Designing a minibinder for ribosomal protein bS20

The target is small ribosomal subunit protein bS20 from candidate phyla bacteria: MPIKDAGKKDVRQNERRQVRNLRKKRELHDLIQDFDNAIKDEKFAEAEQMLPTIQKKLDKASNSFLKRGRAQRKVSRLNKRLNTAKASA

The starting binder has 89 residues: MSEEERIEIIMEYVYKMVEFLDKNSDELVKKFKEPKEKRKALIALFQILDILEEYEDMLEDNEEDREKYKRNLEPKKKLKSLIKRIASQ

A model of the two together, with the target as the first chain:
Amino acid sequence: MPIKDAGKKDVRQNERRQVRNLRKKRELHDLIQDFDNAIKDEKFAEAEQMLPTIQKKLDKASNSFLKRGRAQRKVSRLNKRLNTAKASA
Amino acid sequence: MSEEERIEIIMEYVYKMVEFLDKNSDELVKKFKEPKEKRKALIALFQILDILEEYEDMLEDNEEDREKYKRNLEPKKKLKSLIKRIASQ
């Protein structure tokens, strides 16, 4: 079967999506790093206040570049980090 | 080099690191008693555990990936145990 010209249009659209997803991944990574730094600095209230924002961004990522199950597990792991660090302080 | 090949190379380094941590776990538990150093150690260990769990999340239901999943189990157990020991002192 011949390759149709529609494939060229789909490639360009996919490339734009990849750029947007990379930017969002970087933003999320930076936010989680800030969360971890807050925990390291004993700023547990600050870290806890970041969780709703991180969860919101993870939920949005589950609609694009991160499967929903992975997003929920990642939120669960961040909560565990905070709770463990608080309990051992 | 493909992304998949890069991930597998990273995982080999991660497994070696977990073996080192496990082999030296008694010393690490003793070393990280001070609250600030303990928090830094816990965050570092959680970040390593995160790598193992995110790798596991990428695996599919096929023969090759089932072997990778099985290989991942013991390193996860070792890290969770070390985290627990450091956190509980």

The binder's second helix lies across a mostly helical site. At one end are the target's D36, I39, K40, E42 and F44, near T84, A85, S88 and A89. From there runs a positively charged stretch of R81, K80, R77, K74, R73 and R70. All structures and binding effects here are computed, not measured.

Problem 1. Binder I43 rests against target D36, I39 and K40. How is I43V predicted to affect complex formation?

Solution. It is predicted to favour the complex, and is kept. Valine touches the same three residues, so the contacts do not explain the gain; the smaller branched side chain may simply fit more easily.

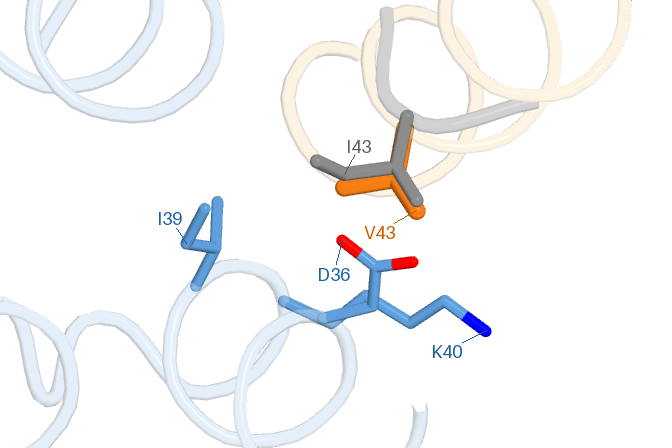
I43V beside target D36, I39 and K40, with the old side chain gray, the new one orange and target residues blue. Each close-up shows one of several predicted models, with close polar atoms joined by dashes; the discussion ignores those that don't recur across predictions.

Problem 2. Binder R39 hydrogen-bonds to the backbone of target I39 and K40 and pairs with E42. Binder V43 touches target D36, I39 and K40, F46 touches R81 and T84, and E53 pairs with R77. Should R39G/V43I/F46L/E53L bind worse than the best design so far?

Solution. Yes, far worse in the prediction, with no reliable placement on the target. Losing two charged partners may matter, but the four changes cannot be separated.

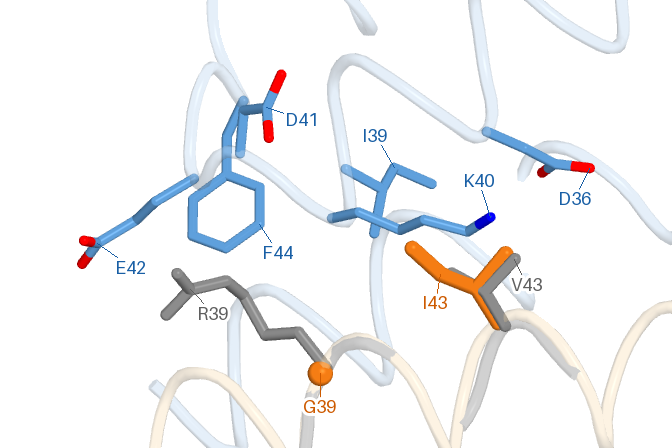
V43I and R39G, overlaid on the earlier pose, near target D36, I39, K40 and E42.

Problem 3. Binder R39, F46 and E53 make those same contacts, while D57 forms salt bridges with target R73 and R77. Is R39V/F46Q/E53S/D57E expected to be favourable or unfavourable for binding?

Solution. Strongly unfavourable, and the modelled arrangement is uncertain. The set removes an aromatic ring and two charges, any of which could contribute.

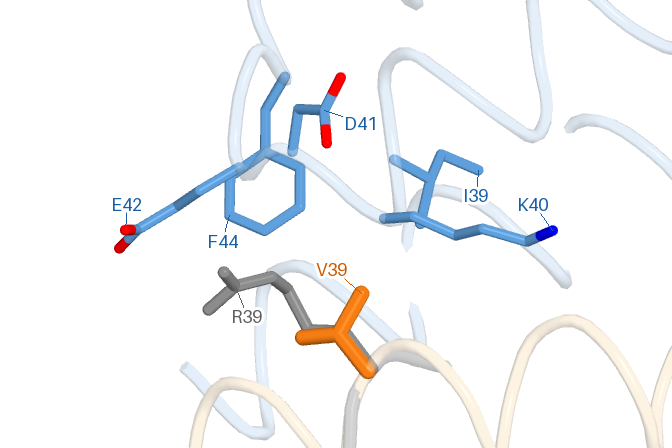
R39V, overlaid on the earlier pose, near target I39, K40, E42 and F44.

Problem 4. Binder F46 lies against target R81 and T84. Does F46M help, hurt or do neither?

Solution. It hurts predicted binding. Methionine keeps both neighbours and also reaches target K80, but its flexible chain may cover this surface less well than a rigid ring.

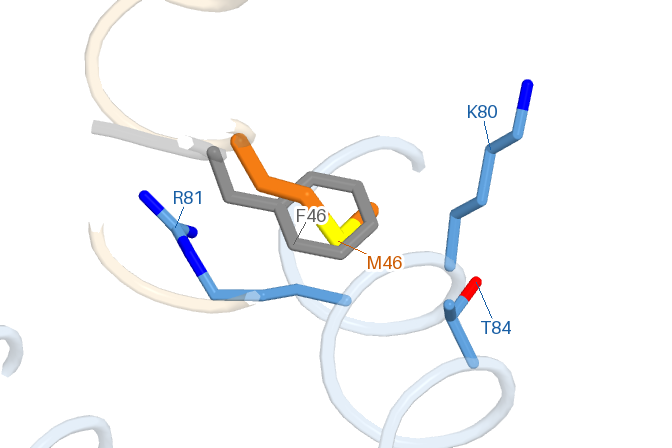
F46M beside target K80, R81 and T84.

Problem 5. Binder D50, E53, E54 and D57 together form salt bridges with target R73, K74 and R77. Does D50E/E53R/E54P/D57E leave the target more firmly bound?

Solution. No, far less firmly by prediction, and no dependable complex emerges. Arginine would face like charges and proline tends to break helices, though neither is tested alone.

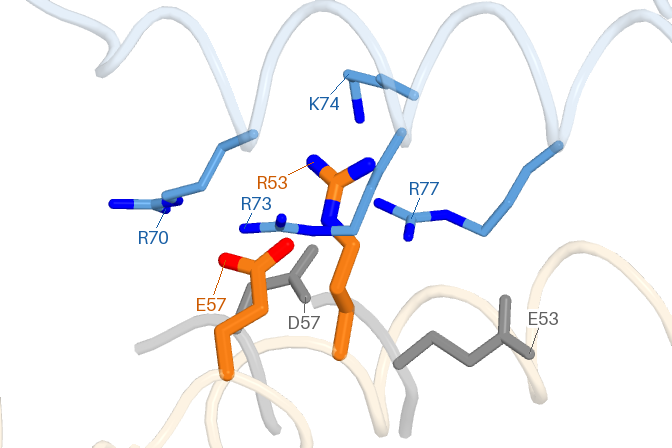
D57E and E53R, overlaid on the earlier pose, near target R70, R73, K74 and R77.

Problem 6. Binder L42 only grazes target S88. Should L42Y bind more tightly or more loosely?

Solution. Much more loosely, the prediction says. Tyrosine reaches target T84 and A85, but binder V43 loses target I39, and the salt bridges rearrange, with those from binder D50 to K74 and D57 to R77 disappearing. The bulky ring may shift the helix.

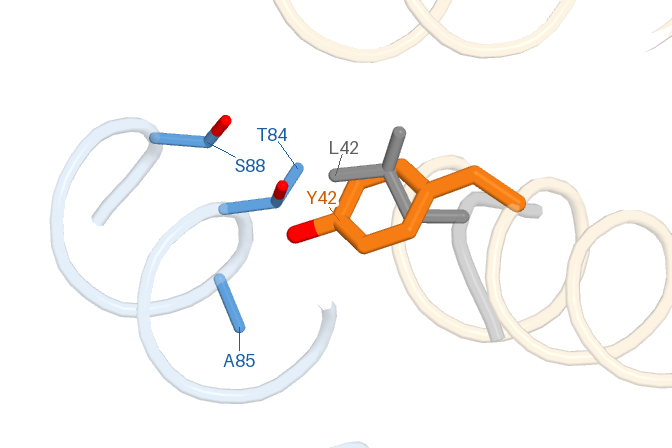
L42Y beside target T84, A85 and S88.

Problem 7. Binder V43 sits against target D36, I39 and K40, and F46 against R81 and T84. Binder Q47 hydrogen-bonds to target D36, and I83 brushes T84. What might V43W/F46D/Q47H/I83T do to complex formation?

Solution. It is predicted to disfavour it heavily, leaving the binder's position unresolved. Tryptophan may crowd the site and aspartate removes nonpolar surface, but no single cause is established.

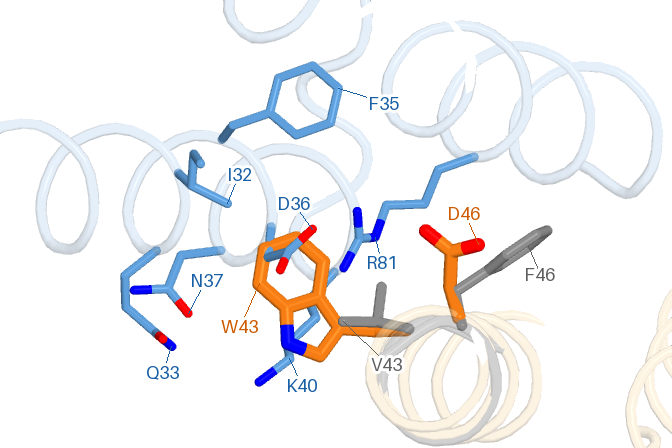
V43W and F46D, overlaid on the earlier pose, near target D36, K40 and R81.

Problem 8. Binder D57 touches target R70 and pairs with R73 and R77. Should D57E bind worse than the best design so far?

Solution. No, it is predicted to bind better, and is kept. Glutamate retains both salt bridges and adds a backbone hydrogen bond with target R70. Binder E54 now pairs with target R77 and E60 with R73, while E53 loses its bridge to R77. The longer acid may reach the arginines more comfortably.

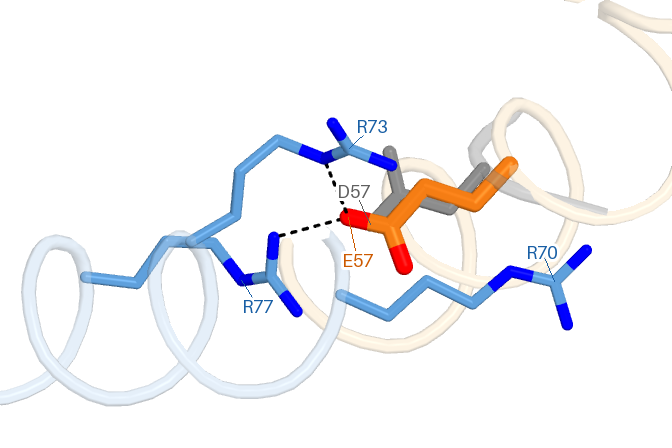
D57E beside target R70, R73 and R77.

Problem 9. Binder K38 hydrogen-bonds to the backbone of target S88. Is K38E favourable or unfavourable?

Solution. Very unfavourable for predicted binding, with no trustworthy complex. Glutamate cannot donate that bond, and a negative charge probably suits the end of a target helix poorly.

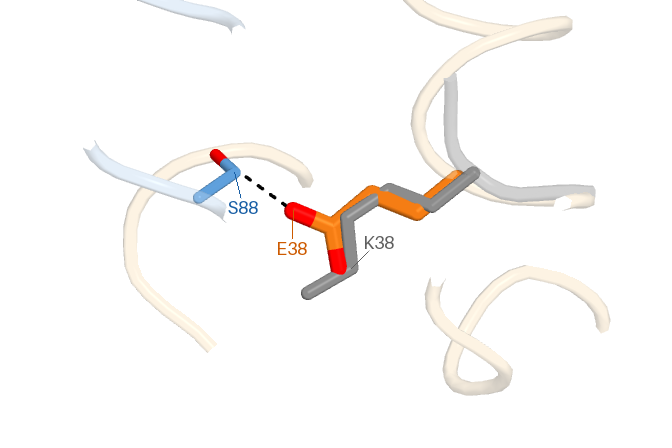
K38E beside target S88.

Problem 10. Binder R39 holds target I39, K40 and E42, with V43 alongside, while binder N62 and S88 make no lasting contact. Does R39K/V43R/N62S/S88K help or hurt?

Solution. It hurts predicted binding badly, and the docking is uncertain. A long, charged arginine in valine's place is a plausible but unproven cause.

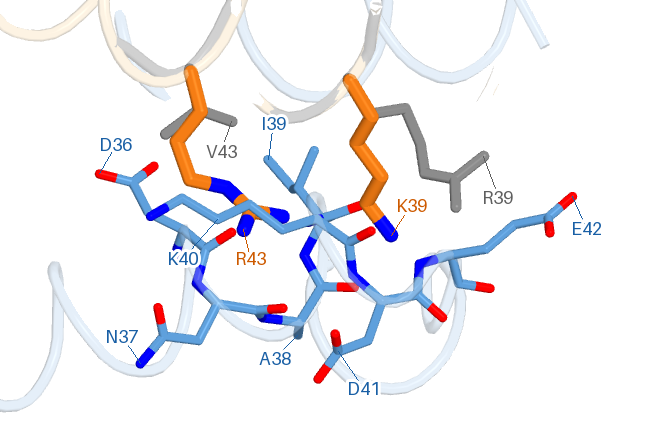
R39K and V43R, overlaid on the earlier pose, near target D36, I39, K40 and E42.

Problem 11. Binder F46 still covers target R81 and T84. Does F46H hold the target more firmly?

Solution. No, its predicted hold is far weaker, without a settled position. Histidine is also a ring, but more polar, which suggests that nonpolar surface matters here.

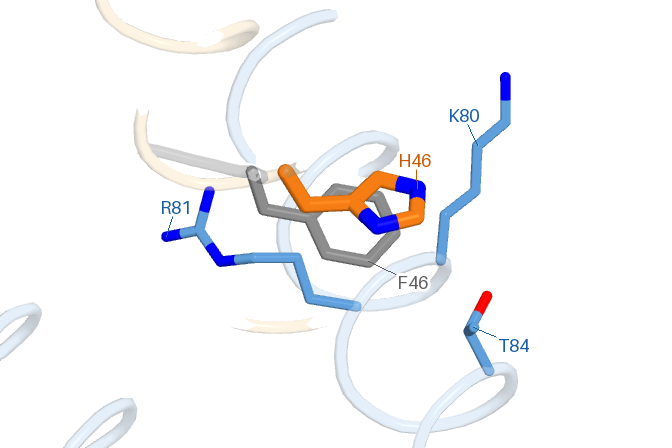
F46H beside target K80, R81 and T84.

Problem 12. Binder E57 contacts target R70 and pairs with R73 and R77. Will E57A bind more tightly or more loosely?

Solution. It is expected to bind far more loosely, and cannot be placed reliably. Alanine lacks both the charge and the reach for those salt bridges.

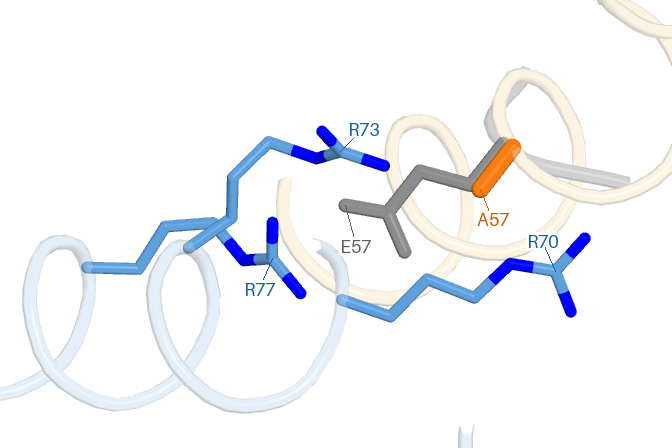
E57A, overlaid on the earlier pose, near target R70, R73 and R77.

Problem 13. Binder R39 engages target I39, K40, E42 and F44, and F46 touches R81 and T84. Binder L52 has no steady contact, and A87 skims target T84 and S88. How does R39I/F46M/L52I/A87T affect complex formation?

Solution. The complex is predicted to be favoured, and all four changes are kept. Binder I39 trades polar bonds for packing against target I39, E42, A85 and A89. Binder M46 adds target K80, P35 reaches A89 and V43 reaches R81, while I52 and T87 contribute no new contacts. Closer nonpolar packing may explain the gain, but no one change can claim it. F46M hurt on its own, so it is either outweighed or better suited to its new surroundings.

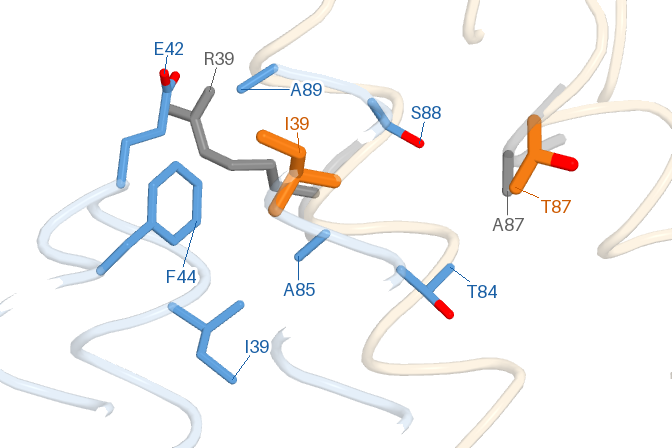
R39I and A87T near target I39, E42, T84, A85, S88 and A89.

Problem 14. Binder K38 now makes only glancing contact with target S88. Should K38N bind worse than the best design so far?

Solution. Yes, predicted binding is worse. Asparagine has no steady partner, and binder P35 loses target A89. Together with K38E, this suggests that lysine's length or positive charge is useful here.

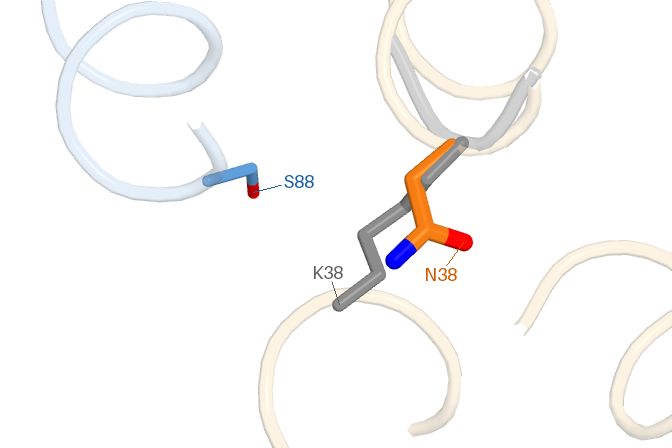
K38N beside target S88.

Problem 15. Binder V43 nestles among target D36, I39, K40 and R81. Is V43A favourable or unfavourable?

Solution. Strongly unfavourable by prediction, with no convincing arrangement. Alanine probably leaves a gap. Since valine also outranked isoleucine, the size preference seems narrow.

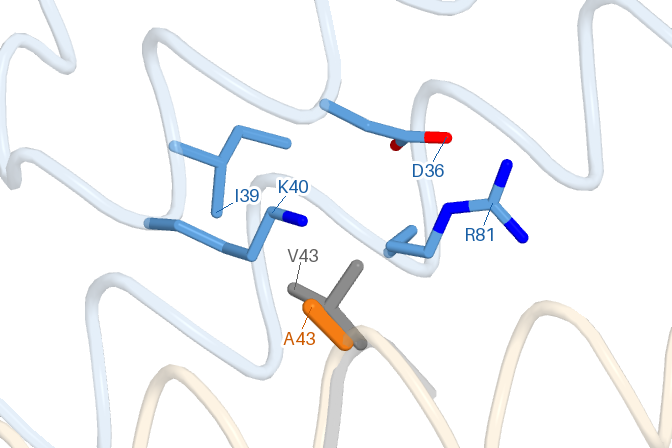
V43A, overlaid on the earlier pose, near target D36, I39, K40 and R81.

Problem 16. Binder K36 grazes target E42, and binder K40 touches target K40. Binder D50 pairs with target R81, and E57 with R73 and R77. Does K36R/K40A/D50F/E57Q help or hurt?

Solution. It greatly hurts computed binding, and the complex is poorly defined. Removing two acids opposite the arginines is a likely reason, although the other changes may contribute.

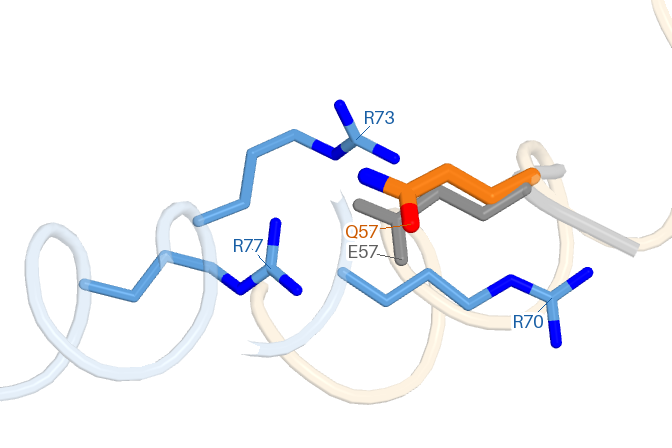
E57Q, overlaid on the earlier pose, near target R70, R73 and R77.

Problem 17. Binder D50 lies against target R77 and pairs with R81. Does D50N leave the target more firmly bound?

Solution. No, much less firmly in the prediction, with no clear docking position. Asparagine is nearly the same size as aspartate, so the missing charge is the likely cause.

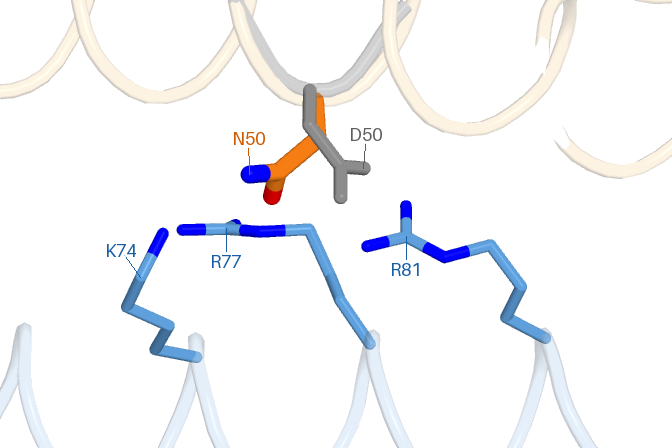
D50N, overlaid on the earlier pose, near target K74, R77 and R81.

Problem 18. Binder P35 touches target A89, K36 brushes E42, and D50 pairs with R81. Binder I39 sits among target I39, E42, A85 and A89. Should P35E/K36I/I39Y/D50E bind more tightly or more loosely?

Solution. Far more loosely, as modelled, and its placement is doubtful. Tyrosine may be too large for isoleucine's space, but this trial does not isolate it.

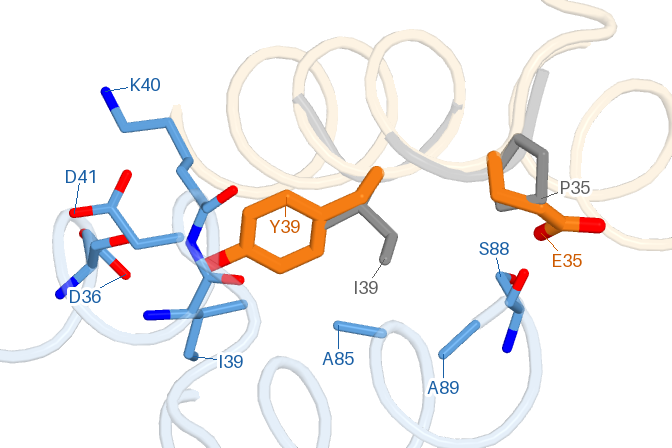
I39Y and P35E, overlaid on the earlier pose, near target I39, A85, S88 and A89.

Problem 19. Binder Q47 hydrogen-bonds to target D36. What should Q47D do to complex formation?

Solution. It is predicted to disfavour it strongly. Aspartate gains a salt bridge with target R81 but sits close to the like-charged D36, and binder V43 loses target D36 and I39. Repulsion probably outweighs the new pairing.

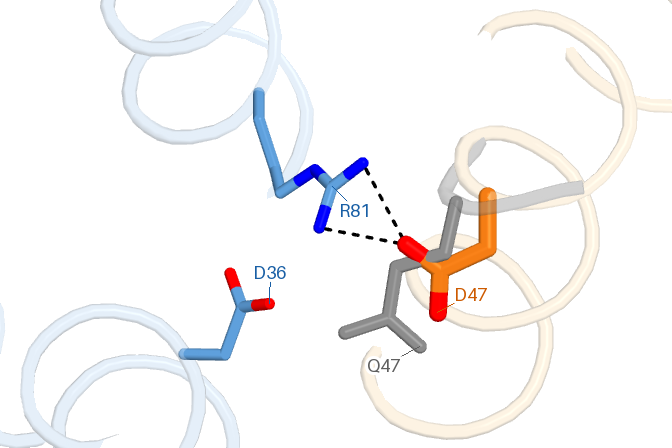
Q47D beside target D36 and R81.

The best design overall comes from trial 13 and carries R39I/I43V/F46M/L52I/D57E/A87T. It ranks far above the starting binder and has a confidently predicted interface: MSEEERIEIIMEYVYKMVEFLDKNSDELVKKFKEPKEKIKALVALMQILDIIEEYEEMLEDNEEDREKYKRNLEPKKKLKSLIKRITSQ

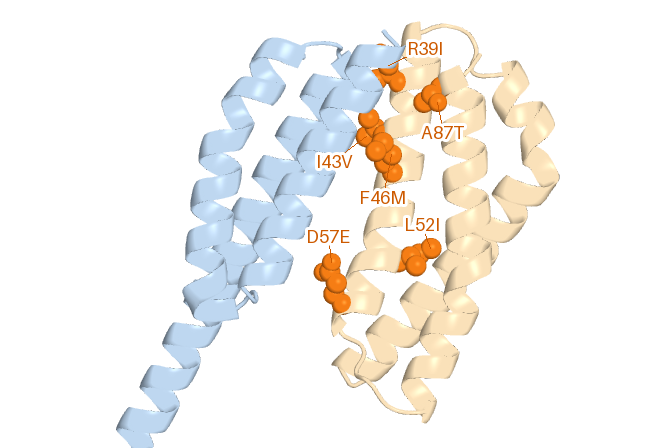
The final complex, with the target pale blue, the binder pale orange and side chains that differ from the start as orange spheres.

The predictions favour a helix with compact nonpolar side chains at one end and acids along the target's basic stretch. Binder position 43 does best with valine against target D36, I39, K40 and R81, and isoleucine at 39 works as part of a set. Position 46 seems to need a sizeable nonpolar group, phenylalanine or, in that same set, methionine. Aspartate at 50 and glutamate at 57 have the clearest support among the acids, with binder E53 and E54 completing the network to target K74 and R77. Glutamine at 47 suits target D36, and lysine at 38 is worth keeping near target S88.

The predictions argue against stripping the charge from binder positions 50 or 57, putting acids at 38 or 47, shrinking 43 to alanine, placing histidine at 46 or adding tyrosine at 42. A new contact is no guarantee of improvement, especially when it unsettles those around it.